The target was a tail assembly chaperone from Amycolatopsis: MTNTYSLDSLKADLDKEFAPLKLEVAGEELVLRNLMRVGEKDREAVLGALKAVEALNIDEENTSPEDISVLARHIETILVIVTANGKGQKLADAVNGDVALSMRIVELWVEATQPGEAENSPA

The starting binder was a nanobody: EVQLVESGGGLVQPGGSLRLSCVGSGRLDSSYVLGWYRQAPGQEPEFLARIGPLGGTKYADSVKGRFTISRDLAKSTVYLQMDYLKPEDTAVYYCNAGNVLTSESAWGQGTQVTVSS

Folding the sequences together gives this model.
Amino acid sequence: MTNTYSLDSLKADLDKEFAPLKLEVAGEELVLRNLMRVGEKDREAVLGALKAVEALNIDEENTSPEDISVLARHIETILVIVTANGKGQKLADAVNGDVALSMRIVELWVEATQPGEAENSPA
Amino acid sequence: EVQLVESGGGLVQPGGSLRLSCVGSGRLDSSYVLGWYRQAPGQEPEFLARIGPLGGTKYADSVKGRFTISRDLAKSTVYLQMDYLKPEDTAVYYCNAGNVLTSESAWGQGTQVTVSS
Repeated sequence: MTNTYSLDSLKADLDKEFAPLKLEVAGEELVLRNLMRVGEKDREAVLGALKAVEALNIDEENTSPEDISVLARHIETILVIVTANGKGQKLADAVNGDVALSMRIVELWVEATQPGEAENSPA
Repeated sequence: EVQLVESGGGLVQPGGSLRLSCVGSGRLDSSYVLGWYRQAPGQEPEFLARIGPLGGTKYADSVKGRFTISRDLAKSTVYLQMDYLKPEDTAVYYCNAGNVLTSESAWGQGTQVTVSS
């Protein structure tokens, strides 16, 4: 039977299934990929950054300037890794060490890349 | 795979407070988005709050300012502090954990909260 697909059409279908966050930066649309669309090495690096942030144990009572600097570096690492088409440094430059902004972007990225509503309903 | 168990529900007077807890059987590390939902009889489930991998929070407008989500990753526990409770808050409350690396998600069995005089 003729069941022919193109690689590009399959990629487009996966972009719908594993949606990214699209972010306008200096007139360019940057794409922060869903982790299911990122290679194993890069997923491991994101996990490493998340574990490093966890190890800082930062909360409203135990925050130091040094911990914030370390936090900022790990968040920047996540953003650089997940941004498509080699544009991670452009995003990092635009954020320019603004920790609150970088955290907000990761929060939006997580929300945009979460599984659909059916998977978030009570069982 | 993680399993979740809620506790802390019960009967409370209007204006009162409750703190719900949700414990994971596996480690709830920073790769999880953790959240709370509720469902009243005959209604659709309602999102209440979530806390992301980096500790960022989001709240539904209906509970903003009254409910606070928090977590203690060392105890694999997520909390919902509920203040200024109203009769409209009566529902079964569910916790949820979604793993951002694997897309795995889990729900608890729910805990009943009843607000009445």

Numbering is sequential along each chain, not by an antibody scheme. The site was largely helical. The binder's CDR2 laid P53 and L54 on a hydrophobic patch made of target V53, I75, V106 and V110, while its R50 and K58 formed salt bridges with target E111. From CDR1, S30 hydrogen-bonded to target E54, and from CDR3, L101 rested on target L47. Framework residues P45, Y94 and W107 met the target's C-terminal tail.

All structures and binding outcomes here were computed, and none was measured. Each mutant was made from the best design so far, the baseline, and compared with it.

## Mutant 1: D29A

D29A against the baseline: the predicted advantage went to the baseline. This CDR1 aspartate had only grazed target E54, yet with alanine the complex could not be modelled reliably. So faint a contact did not explain the loss.

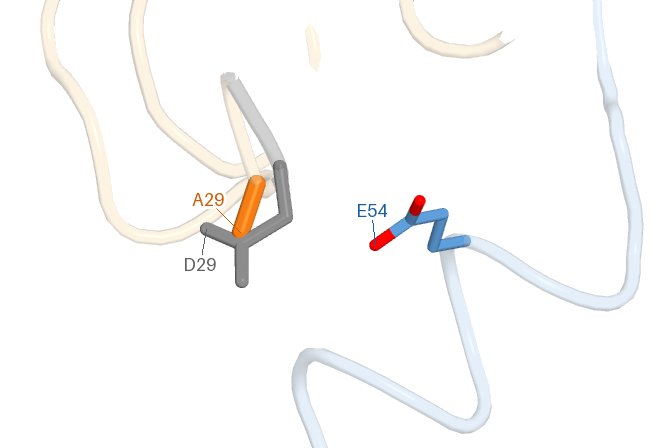
D29A overlaid on the earlier pose near target E54, with the old side chain gray, the new one orange and target residues blue. Here and below, any dashes link polar atoms that lie close in one sampled model; the description keeps to bonds found in a majority of the models.

## Mutant 2: D29K

The D29K mutant was predicted to perform worse than the baseline. Lysine might have complemented target E54, but no dependable pose emerged. Since removing and reversing the charge both hurt, the aspartate may have mattered to the shape of CDR1 itself.

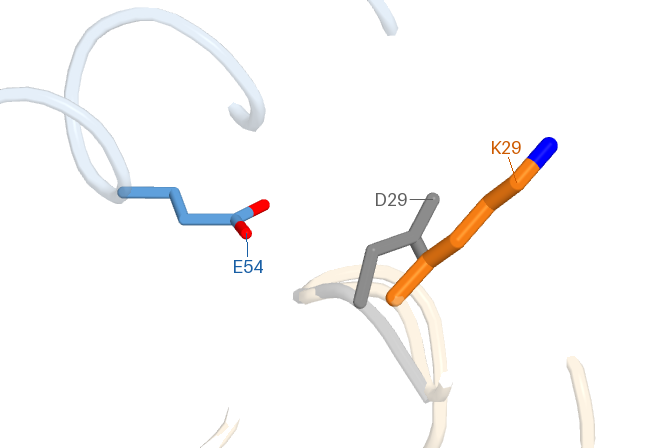
D29K overlaid on the earlier pose, beside target E54.

## Mutant 3: S103N

The model suggested that S103N raised affinity, and the edit was kept. In CDR3, serine had just brushed target M36 and P115. Asparagine settled against both and reached F18, so its larger, uncharged side chain probably filled the space better.

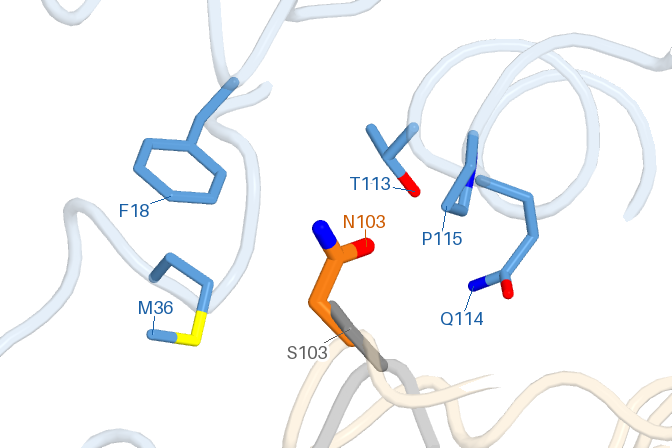
S103N among target F18, M36 and P115.

## Mutant 4: G52S

Swapping in G52S gave a stronger predicted binder, which became the baseline. The CDR2 glycine had made no consistent contact, whereas serine hydrogen-bonded to target E107, and binder L54 now also touched target L50. A small hydroxyl facing a carboxylate plausibly steadied the loop.

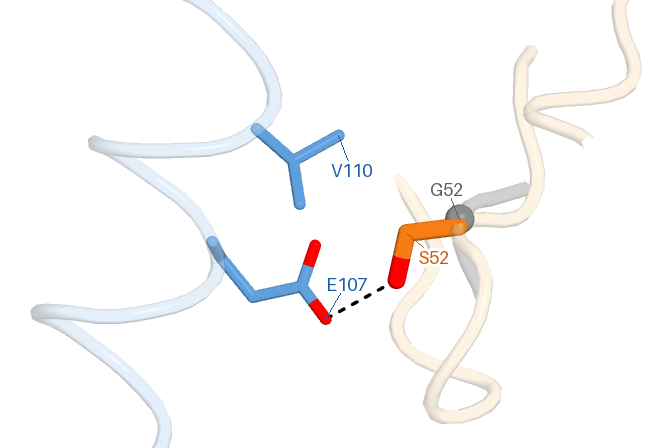
G52S with target E107 and V110.

## Mutant 5: N103K

With N103K, the modelled binder appeared to hold on far less tightly. Asparagine's fit against target F18, M36 and P115 gave way to an uncertain pose. A long, charged side chain may have sat poorly among these nonpolar residues.

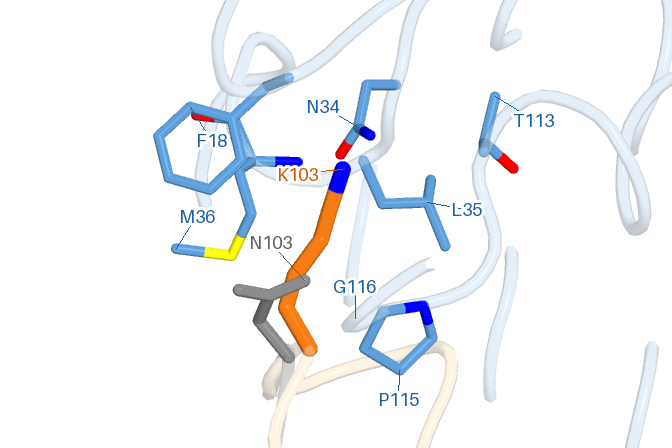
N103K overlaid on the earlier pose, near target F18, M36 and P115.

## Mutant 6: L101E and T102W

The complex carrying L101E and T102W was predicted to be less tight than the baseline. Glutamate kept the leucine's contact with target L47 and added R43, though without a salt bridge. Tryptophan also leaned on R43, where threonine had skimmed M36, and binder V100 lost target L35. Charge beside a leucine or bulk in CDR3 could each have been responsible.

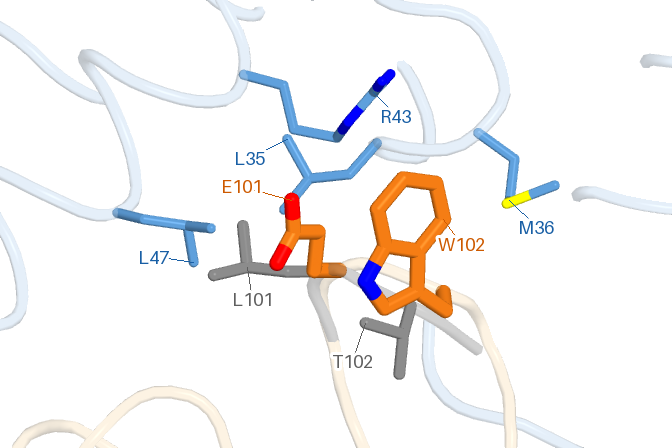
L101E and T102W with target L35, M36, R43 and L47.

## Mutant 7: K58L

For K58L, the predicted advantage lay with the baseline. The CDR2 lysine had formed a salt bridge with target E111, which leucine hardly reached. Losing that charge pair was the likely cost.

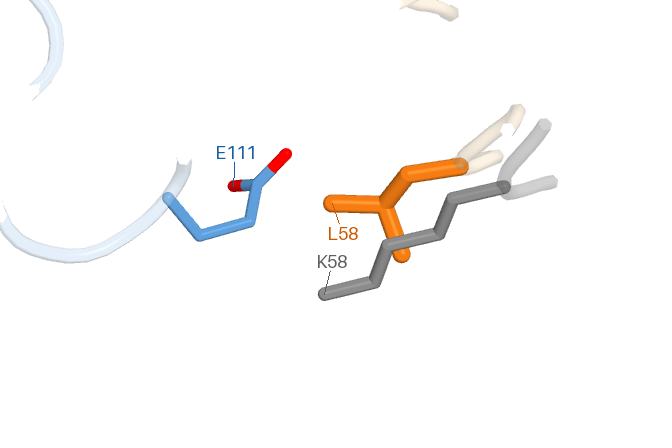
K58L beside target E111.

## Mutant 8: N103R

The N103R mutant did worse than the baseline in the prediction. Arginine retained target F18, M36 and P115 and added a hydrogen bond to the T113 backbone. Binder F47 and K58 also gained packing against target E117 and E111, respectively. These gains did not explain the outcome, but as with lysine, length or charge may have carried a penalty.

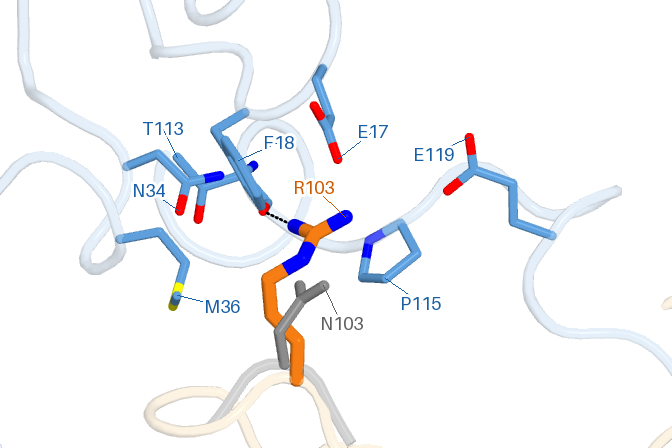
N103R among target F18, M36, T113 and P115.

## Mutant 9: G56S

The model suggested that G56S lowered affinity. Glycine had been in marginal contact with target E107, and serine pressed against it and made a hydrogen bond. However, binder S30 lost its backbone hydrogen bond to target E54. The CDR2 turn may have needed glycine's backbone freedom more than another bond.

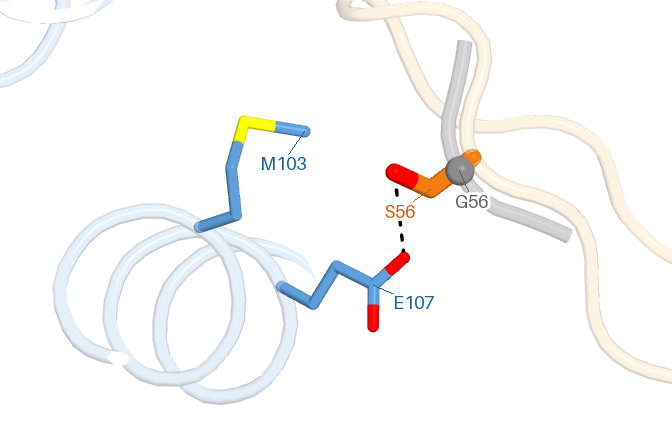
G56S near target M103 and E107.

## Mutant 10: V33N and R50H

Swapping in V33N and R50H left a far weaker predicted binder, with no reliable pose. Binder V33 had lain against target Q114, and R50 had been salt-bridged to target E111. Shorter, mostly neutral histidine would struggle to replace that bridge, although the two edits could not be separated.

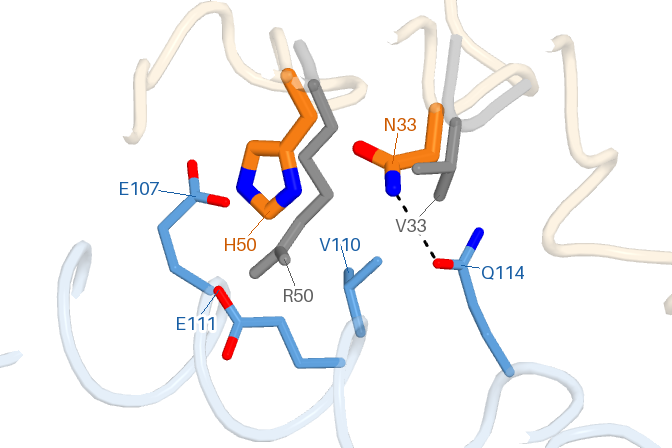
V33N and R50H with target E107, V110, E111 and Q114.

## Mutant 11: N103S

With N103S, predicted binding appeared far weaker, and the complex could no longer be placed with confidence. Serine presumably left the space by target F18, M36 and P115 underfilled. This reversion differed from the starting nanobody only by G52S, so that edit's benefit may have depended on the residue at 103.

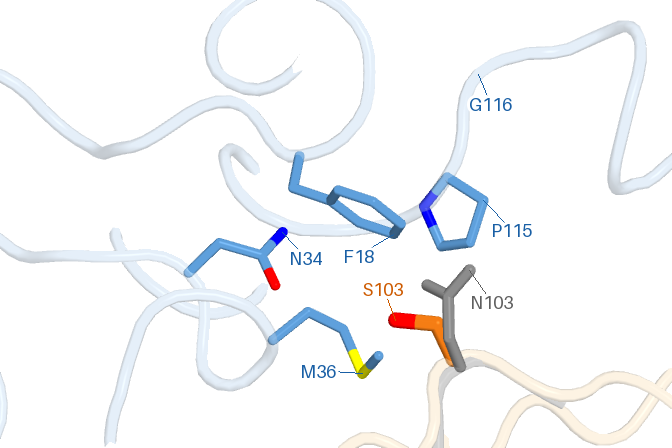
N103S with target F18, M36 and P115.

## Mutant 12: S31Y and L54F

The complex with S31Y and L54F was predicted to be far tighter, and both edits were carried forward. In CDR1, tyrosine lay against target L47, which serine had scarcely touched. In CDR2, phenylalanine kept the leucine's partners, target L50, V53, I75 and V106, and added I78 and V110. The backbone of binder L101 also gained a hydrogen bond to target R43.

Target E54 meanwhile lost its hydrogen bonds to binder S30 and its contact with L73, and sat near the like charge of D29. Greater hydrophobic burial probably outweighed this, though neither ring was tested alone.

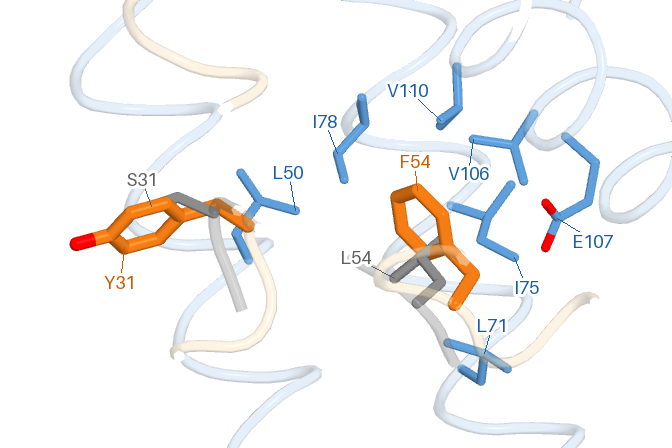
S31Y and L54F, with target L50, I75, I78, V106 and V110.

## Mutant 13: G55F

G55F against the baseline: the prediction favored the baseline by a wide margin. Glycine had only grazed target E107, and phenylalanine yielded no trustworthy pose. Another ring directly after binder F54 may have crowded the patch or strained the turn.

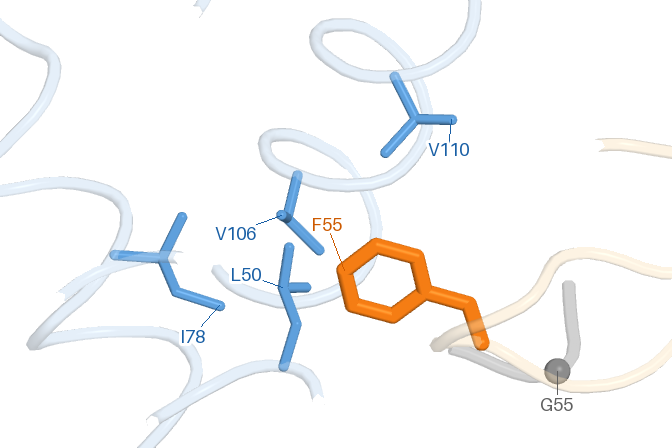
G55F with target L50, I78, V106 and V110.

## Mutant 14: D29W and S30R

The mutant with D29W and S30R was predicted to perform far worse, and its pose was unresolved. Binder D29 had sat close to target E54, while S30 touched E54 and hydrogen-bonded to the target L50 backbone. Relieving the charge repulsion again brought no gain, and either bulky replacement could have disturbed CDR1.

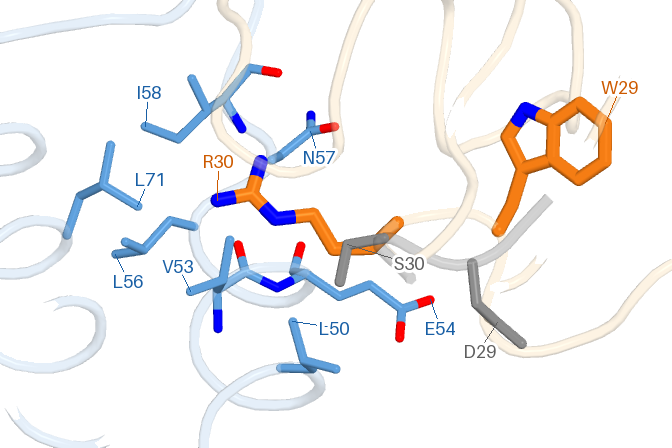
D29W and S30R overlaid on the earlier pose, near target L50, V53 and E54.

## Mutant 15: G56P and G98A

The model suggested that G56P with G98A left affinity far lower, and it found no convincing pose. The backbone of binder G56 had been hydrogen-bonded to target E107, a bond proline cannot donate. G98 in CDR3 had merely skimmed target P115, but alanine there may also have contributed.

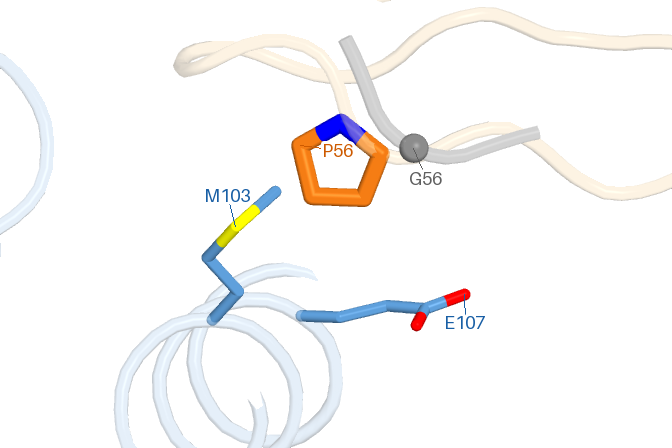
G56P near target M103 and E107.

## Mutant 16: N103H and E104R

Swapping in N103H and E104R gave a stronger predicted binder and a new baseline. Asparagine had by now been resting on target F18 and P115. Histidine covered these plus M36 and Q114, and hydrogen-bonded to the backbones of T113 and Q114. Binder residue 104 only brushed P115, before and after. The contacts pointed to histidine, but the charge reversal could also have helped against this acidic target.

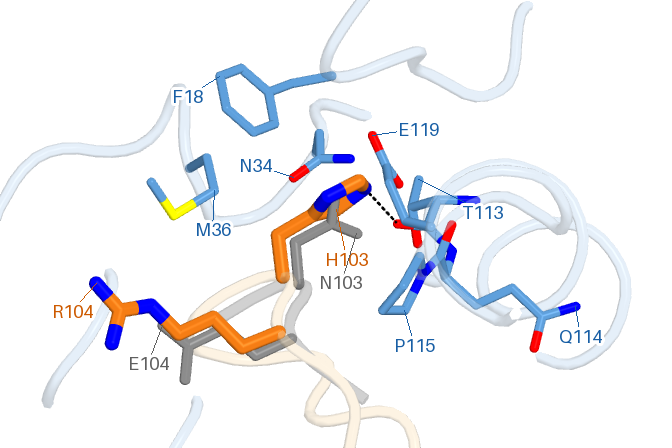
N103H and E104R with target F18, M36, T113, Q114 and P115.

## Mutant 17: F54R and T102V

With F54R and T102V, the modelled binder appeared to bind far less tightly and lacked a credible pose. Binder F54 had been nestled in the hydrophobic patch, whereas T102 had hardly touched target M36. Putting a charge into that patch was the likelier cause, though it was not isolated.

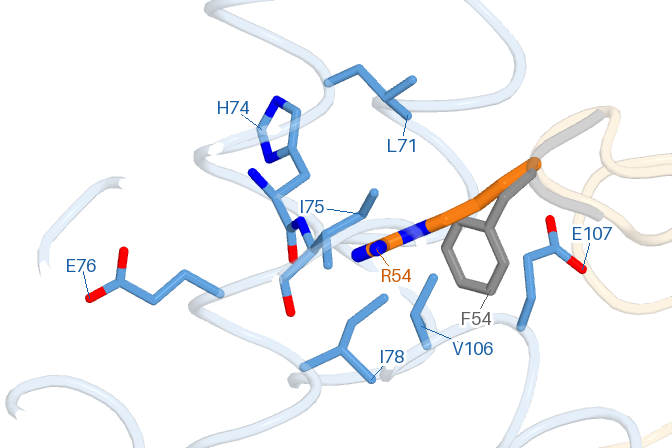
F54R overlaid on the earlier pose, near target L71, I75, I78 and V106.

## What the target wanted

The best design was mutant 16: EVQLVESGGGLVQPGGSLRLSCVGSGRLDSYYVLGWYRQAPGQEPEFLARISPFGGTKYADSVKGRFTISRDLAKSTVYLQMDYLKPEDTAVYYCNAGNVLTHRSAWGQGTQVTVSS

It differed from the start by S31Y, G52S, L54F, S103H and E104R, and was predicted to bind far better, with a confidently modelled interface.

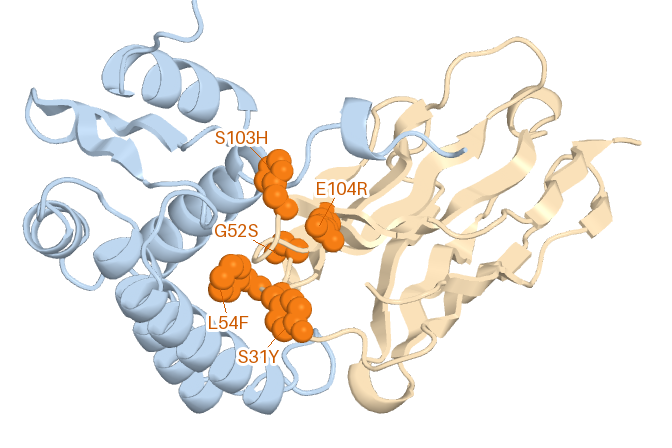
The final complex, with the target pale blue, the binder pale orange and the changed side chains as orange spheres.

The predictions favored a hydrophobic center, with binder F54 among target L50, V53, I75, I78, V106 and V110, P53 alongside, and Y31 and L101 against target L47. At its edge, target E107 and E111 suited positive charges at binder 50 and 58 and a small hydrogen-bond donor at 52. Binder 103 did best with a medium-sized, largely neutral polar side chain, asparagine or histidine, against target F18, M36 and P115. The framework contacts with the target's tail persisted but were never tested by an edit.

The predictions favored leaving binder D29, S30, G55 and G56 alone, and avoiding serine, lysine or arginine at 103. Charge at 54 or 101 and bulk at 102 also looked unfavorable, though each was seen only in a paired edit. An added hydrogen bond was not enough by itself, as G56S and N103R showed.